Substitutions in a nanobody against a bacterial AAA+ ATPase domain

The starting design was a nanobody that set all three CDR loops against a bacterial AAA+ ATPase domain-containing protein. All structures and binding changes described here were predicted by computation, not observed in experiments.

Target: MRCNGTAPITLAFAHLNLRFNPFGELDPQERARVAVLPPLEVRSGEVVQVMGEAGRGKTTHLLAWHAATPASGYEYVPEGSDRLRTRDLPTVFFADEVQRLCRRDLDRLFRSVDRLVIATHADLAPLARRPVRTLVLEGLDLDKLEGIVSRRIEAARRGAGPVPSLSRASLAALIRRFGDDLRSLEAHLYEVFQSLEEPCDVEV

Starting nanobody: EVQLVESGGGLVQAGGSLGLSCSASGLTFRLNIMGWYRQAPGKQREFVARISVSGYPSYADTVKGRFTISRDNAKNTVYLQMNSLKPEDTAVYYCSSNEDYFIEYWGQGTLVTVSS

Numbering runs sequentially along each chain, without an antibody scheme. CDR1 and CDR2 lay along the target's helical stretch from D143 to E154, where the binder's R30 paired with E154, R50 paired with D141 and D143, and S52 and S54 hydrogen-bonded to E146. CDR3 placed F102 against the target's H61, W65, L135 and L137. Below, substituted residues belong to the binder and their contact partners to the target. The parent is the best design at that point.

Round 1 made S52D in CDR2, where the serine had rested on D143 and hydrogen-bonded to E146. With it, the binder was predicted to bind far less tightly, and the parent stayed. No reliable pose emerged. The likely cause was repulsion from a carboxylate placed beside two acidic target residues.

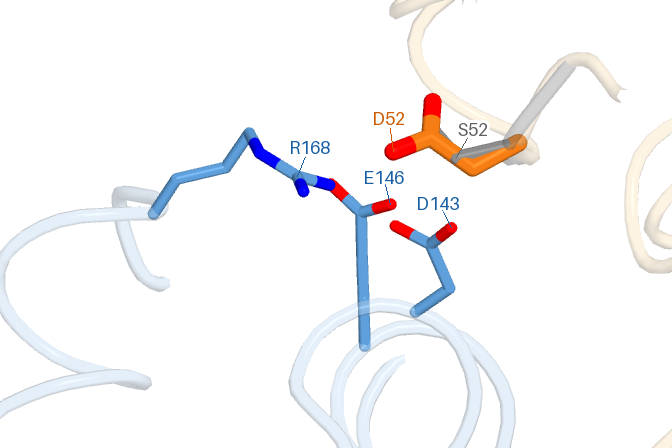
S52D overlaid on the earlier pose near D143, E146 and R168, with the old side chain gray, the new one orange and target residues blue. The close-ups each come from a single predicted structure, whose polar contacts are dashed; the text goes by what most predictions agree on, which may be fewer bonds.

Round 2 made D100G in CDR3, replacing an aspartate that had leaned on P38. Introduced into the parent, it produced a predicted gain in binding and was carried forward. The glycine only grazed K144 and I148, but the pose shifted, and the binder's I103 now packed on V136 and formed a backbone hydrogen bond with it. Shedding a charge beside nonpolar P38, or gaining flexibility, may have let the loop settle along the target's strand.

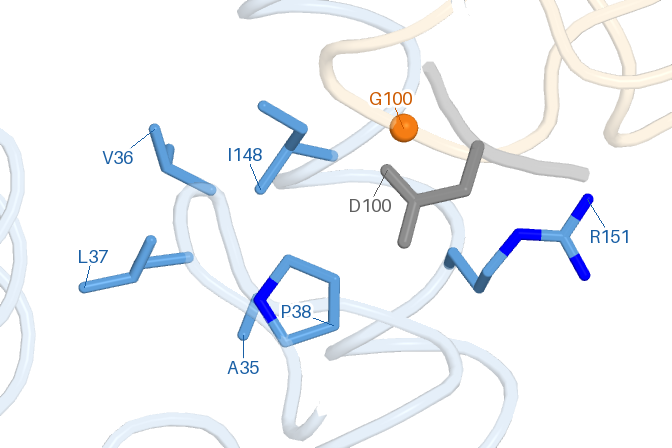
D100G with the target's V36, P38, I148 and R151.

Round 3 combined V53R+Y56N+S58Y in CDR2. V53 had contacted E146 and G147, Y56 had rested on R168, and S58 had brushed D143. This variant was predicted to bind far worse and was dropped. It had no dependable pose, so neither the cause nor the responsible substitution could be identified.

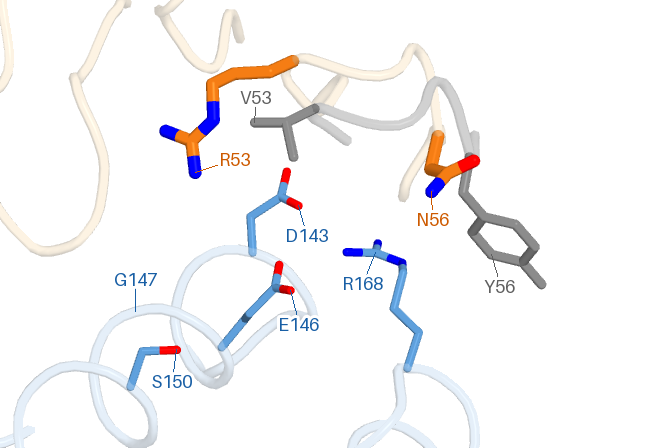
V53R and Y56N with the target's D143, E146, G147 and R168.

Round 4 made Y101L in CDR3, where the tyrosine now lay against V36, L137, G139 and L140. With leucine, the binder appeared in the model to bind more tightly, and this became the parent. L101 packed on V36, L140 and K144 and made a backbone hydrogen bond with E138. The smaller nonpolar side chain probably let the two main chains approach more closely.

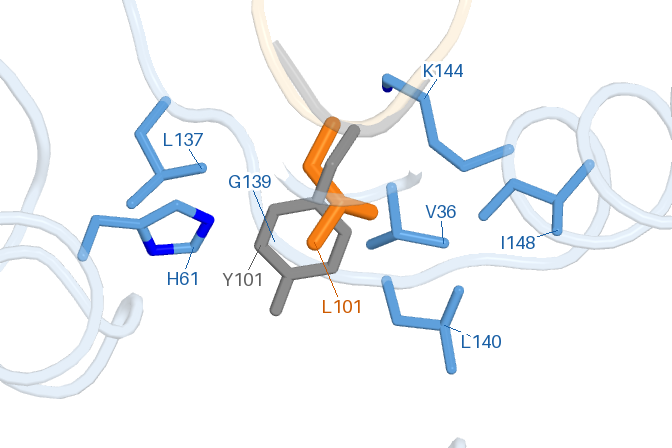
Y101L with the target's V36, L137, L140 and K144.

Round 5 made I33Y in CDR1, whose isoleucine had sat against D143 and K144. It produced a large predicted loss in binding and was not kept. The tyrosine retained both contacts and added a hydrogen bond to K144, so the contacts did not explain the loss. The ring may have been too bulky.

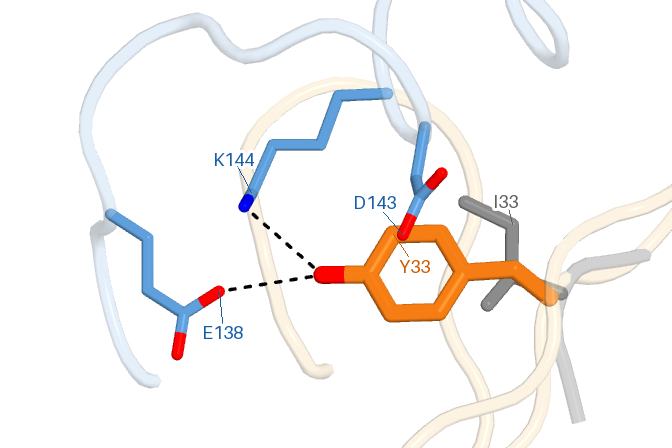
I33Y with the target's E138, D143 and K144.

Round 6 joined N32D+Y56R+F102W, one in each CDR. N32 had grazed R151, Y56 had contacted R168, and F102 had nestled among P38, H61, W65, L135 and L137. The variant bound worse in the prediction, and the parent stood. D32 formed a salt bridge with R151, and R56 formed one with D143 but sat near the like-charged R168. W102 gained L37 and lost H61. Elsewhere, the binder's R50 lost a bridge to E138 and L101 left V36. These losses may have outweighed the new pairs, but no single substitution could be blamed.

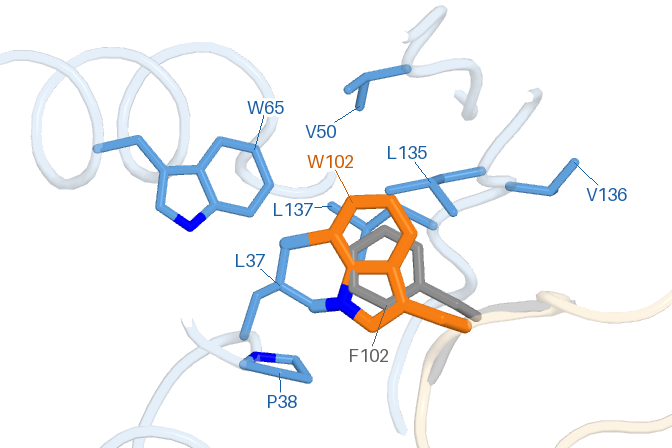
F102W with the target's L37, P38, W65, L135 and L137.

Round 7 made V53L, at the CDR2 valine touching E146 and G147. With it, the binder was expected to bind about as tightly, and the parent was retained. Leucine contacted only G147, suggesting that the extra length had no cavity to fill.

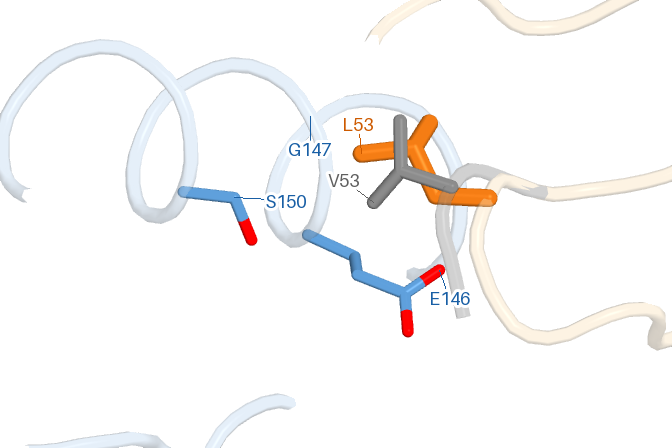
V53L with the target's E146, G147 and S150.

Round 8 combined N32D+V53L+Y56R, at positions that had lain by R151, by E146 and G147, and by R168, respectively. Together they produced a large computed loss and were discarded. D32 touched G147 without pairing with R151, L53 held no lasting contact, and R56 again sat between D143 and R168. The binder's R30 and L31 both left E154, and R50 lost its bridge to E138. CDR1 slipping from the helix was a plausible cause, despite new framework contact between Q44 and the target's D123.

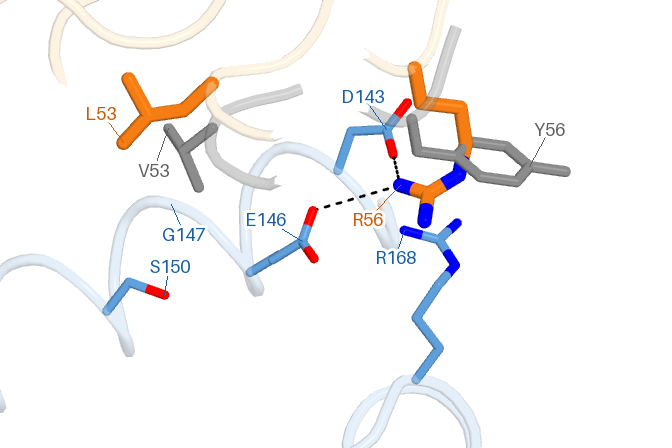
Y56R and V53L with the target's D143, E146, G147 and R168.

Round 9 joined N32D+F102W+E104K. N32 had been at the edge of R151, F102 in the pocket around W65, and E104 in CDR3 against L135. This variant was predicted to bind better, and all three were carried forward. D32 paired with R151. W102 kept the phenylalanine's contacts, added V50 and V136, and hydrogen-bonded to the backbone of V36. K104 made only glancing contacts, while the binder's N98 gained a hydrogen bond to E138 as R50 lost its bridge there. Fuller pocket packing and the new charge pair may have helped, but N32D and F102W had also appeared in round 6, so any benefit seemed to depend on context.

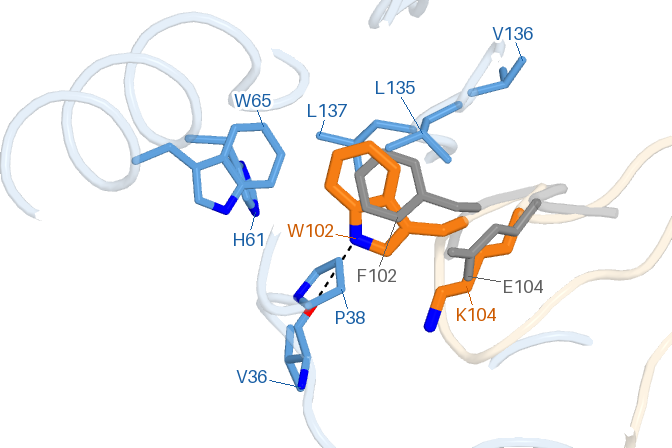
F102W and E104K with the target's V36, P38, H61, W65 and L135.

Round 10 made E99T+G100A+W102V in CDR3. E99 had rested on R151, G100 had skimmed K144 and I148, and W102 had filled the pocket. With these, the binder appeared far weaker in the model, and the parent stayed. T99 hydrogen-bonded to the backbone of V36 and A100 packed on K144 and G147, but V102 reached only L137, and I103 lost its backbone bond to V136. An emptied pocket was a likely contributor, though it was not tested alone.

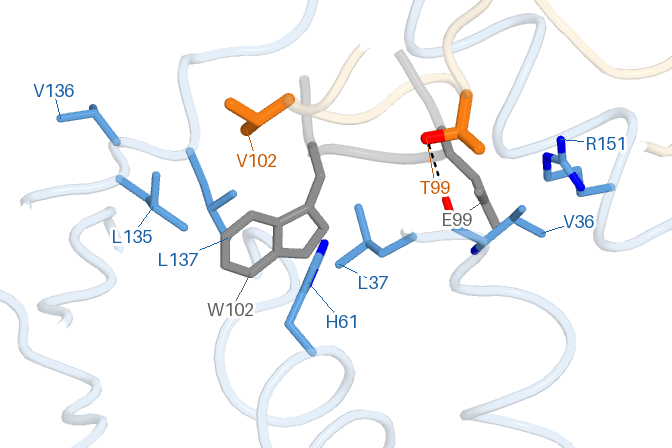
W102V and E99T with the target's V36, H61, L137 and R151.

Round 11 combined R50Y+S52H+I103W. R50 had bridged to D141 and D143, S52 had bonded to E146, and I103 had lain on V136 and E138. The set produced a large predicted loss and was dropped. No trustworthy pose remained, leaving lost charge pairing and crowding by the rings as conjectures.

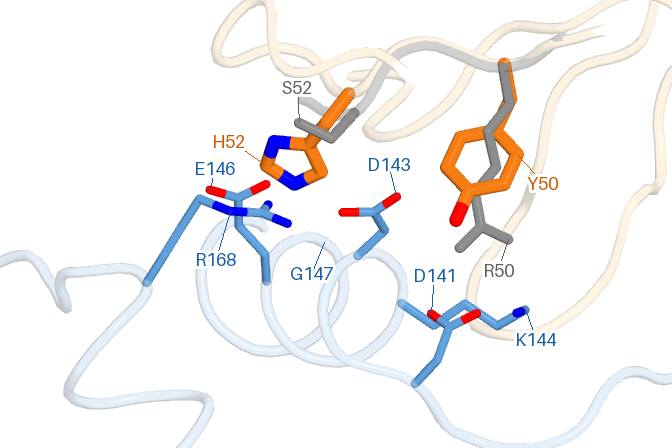
R50Y and S52H overlaid on the earlier pose near D141, D143 and E146.

Round 12 made Y56R alone, replacing the tyrosine on R168. The variant bound about equally in the prediction, and the parent was kept. R56 paired with D143 while approaching the positive R168, and the binder's R50 gave up D141 and D143 for E138. Salt bridges seemed to be traded with no net benefit.

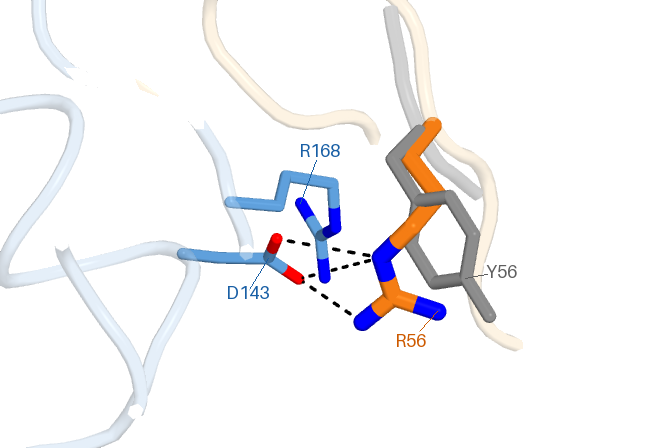
Y56R with the target's D143 and R168.

Round 13 joined L31A+L101I+I103V. L31 had covered S150, R151 and E154 and bonded to R151 through its backbone, L101 had contacted L140 and K144, and I103 had contacted V136 and E138. With these, the binder was predicted to bind far less tightly, and they were set aside. I101 shifted toward L137 and G139, V103 kept its partners, and both held their backbone bonds. A31 touched only R151, however, and R30 lost E154. As in round 8, a loosened CDR1 was the likeliest explanation.

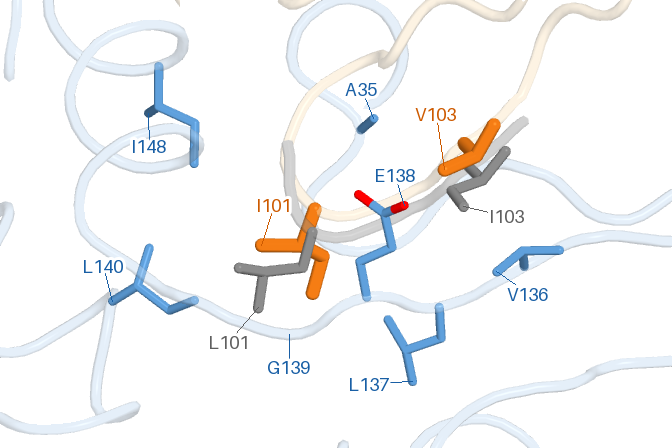
L101I and I103V with the target's V136, L137, E138 and L140.

Round 14 tried V53L on the current parent, where valine still touched E146 and G147. It produced no net change in predicted binding and was not adopted. This time leucine contacted only E146, again suggesting little to gain from its size.

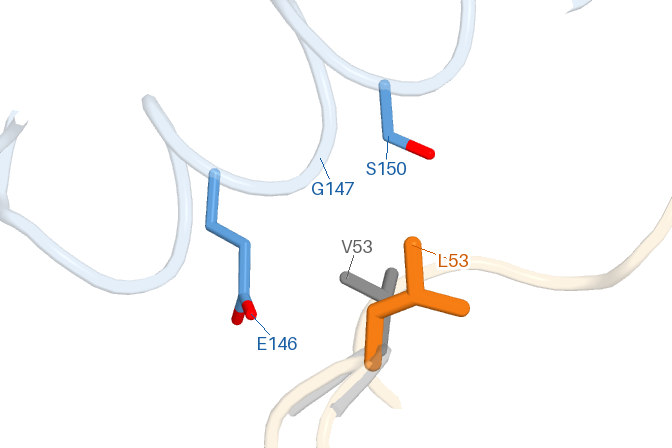
V53L with the target's E146, G147 and S150.

Round 15 combined S58D+E99G+K104N. S58 had been just within reach of D143, E99 had lain on R151, and K104 had brushed P38, T134 and L135. The variant was computed to bind far worse, and the parent stood. D58 made no stable contact, G99 bonded to R151 through its backbone, and N104 packed on V36. W102 gained a hydrogen bond to H61, but N98 and L101 both lost theirs to E138. A displaced CDR3, or added negative charge near D143, could have been responsible.

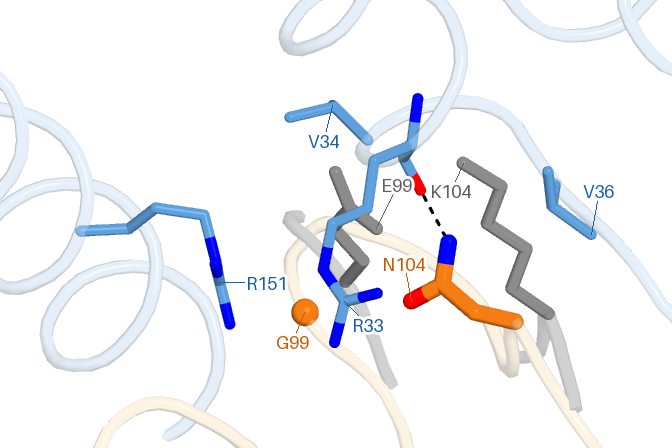
K104N and E99G, with the old binder overlaid on the new pose, near the target's R33, V36 and R151.

The best design was the round 9 variant, carrying N32D+D100G+Y101L+F102W+E104K. It had a confidently modelled interface and was predicted to bind far better than the start.

Final nanobody: EVQLVESGGGLVQAGGSLGLSCSASGLTFRLDIMGWYRQAPGKQREFVARISVSGYPSYADTVKGRFTISRDNAKNTVYLQMNSLKPEDTAVYYCSSNEGLWIKYWGQGTLVTVSS

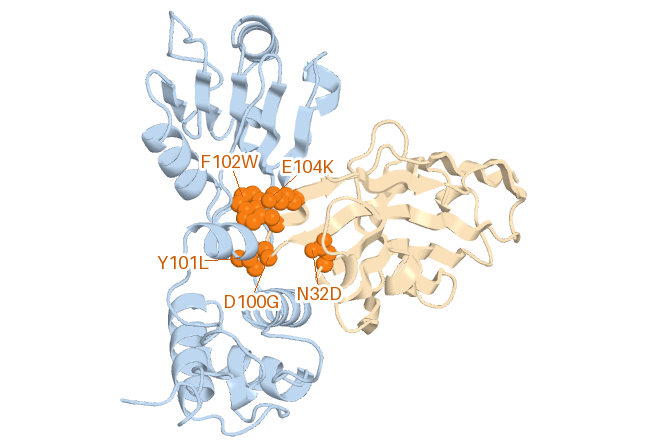
The whole final complex, with the target pale blue, the binder pale orange and side chains that differ from the start as orange spheres.

On this target, the predictions favored a CDR3 lying close along V136 to E138, with glycine at binder position 100, leucine at 101, and backbone hydrogen bonds from 101 and 103. They favored a large aromatic at 102 for the pocket lined by the target's P38, H61, W65 and L135 to L137. Along the helix, the best design kept R30 and L31 on E154, D32 on R151, R50 on D141 and D143, and small hydroxyl side chains at 52 and 54 on E146, though most of these were never varied alone. Leucine at 53 and arginine at 56 offered no predicted advantage. The predictions argued against an acid at 52 and tyrosine at 33 and, less directly, against shrinking 31 or 102 or adding salt bridges at the expense of existing contacts.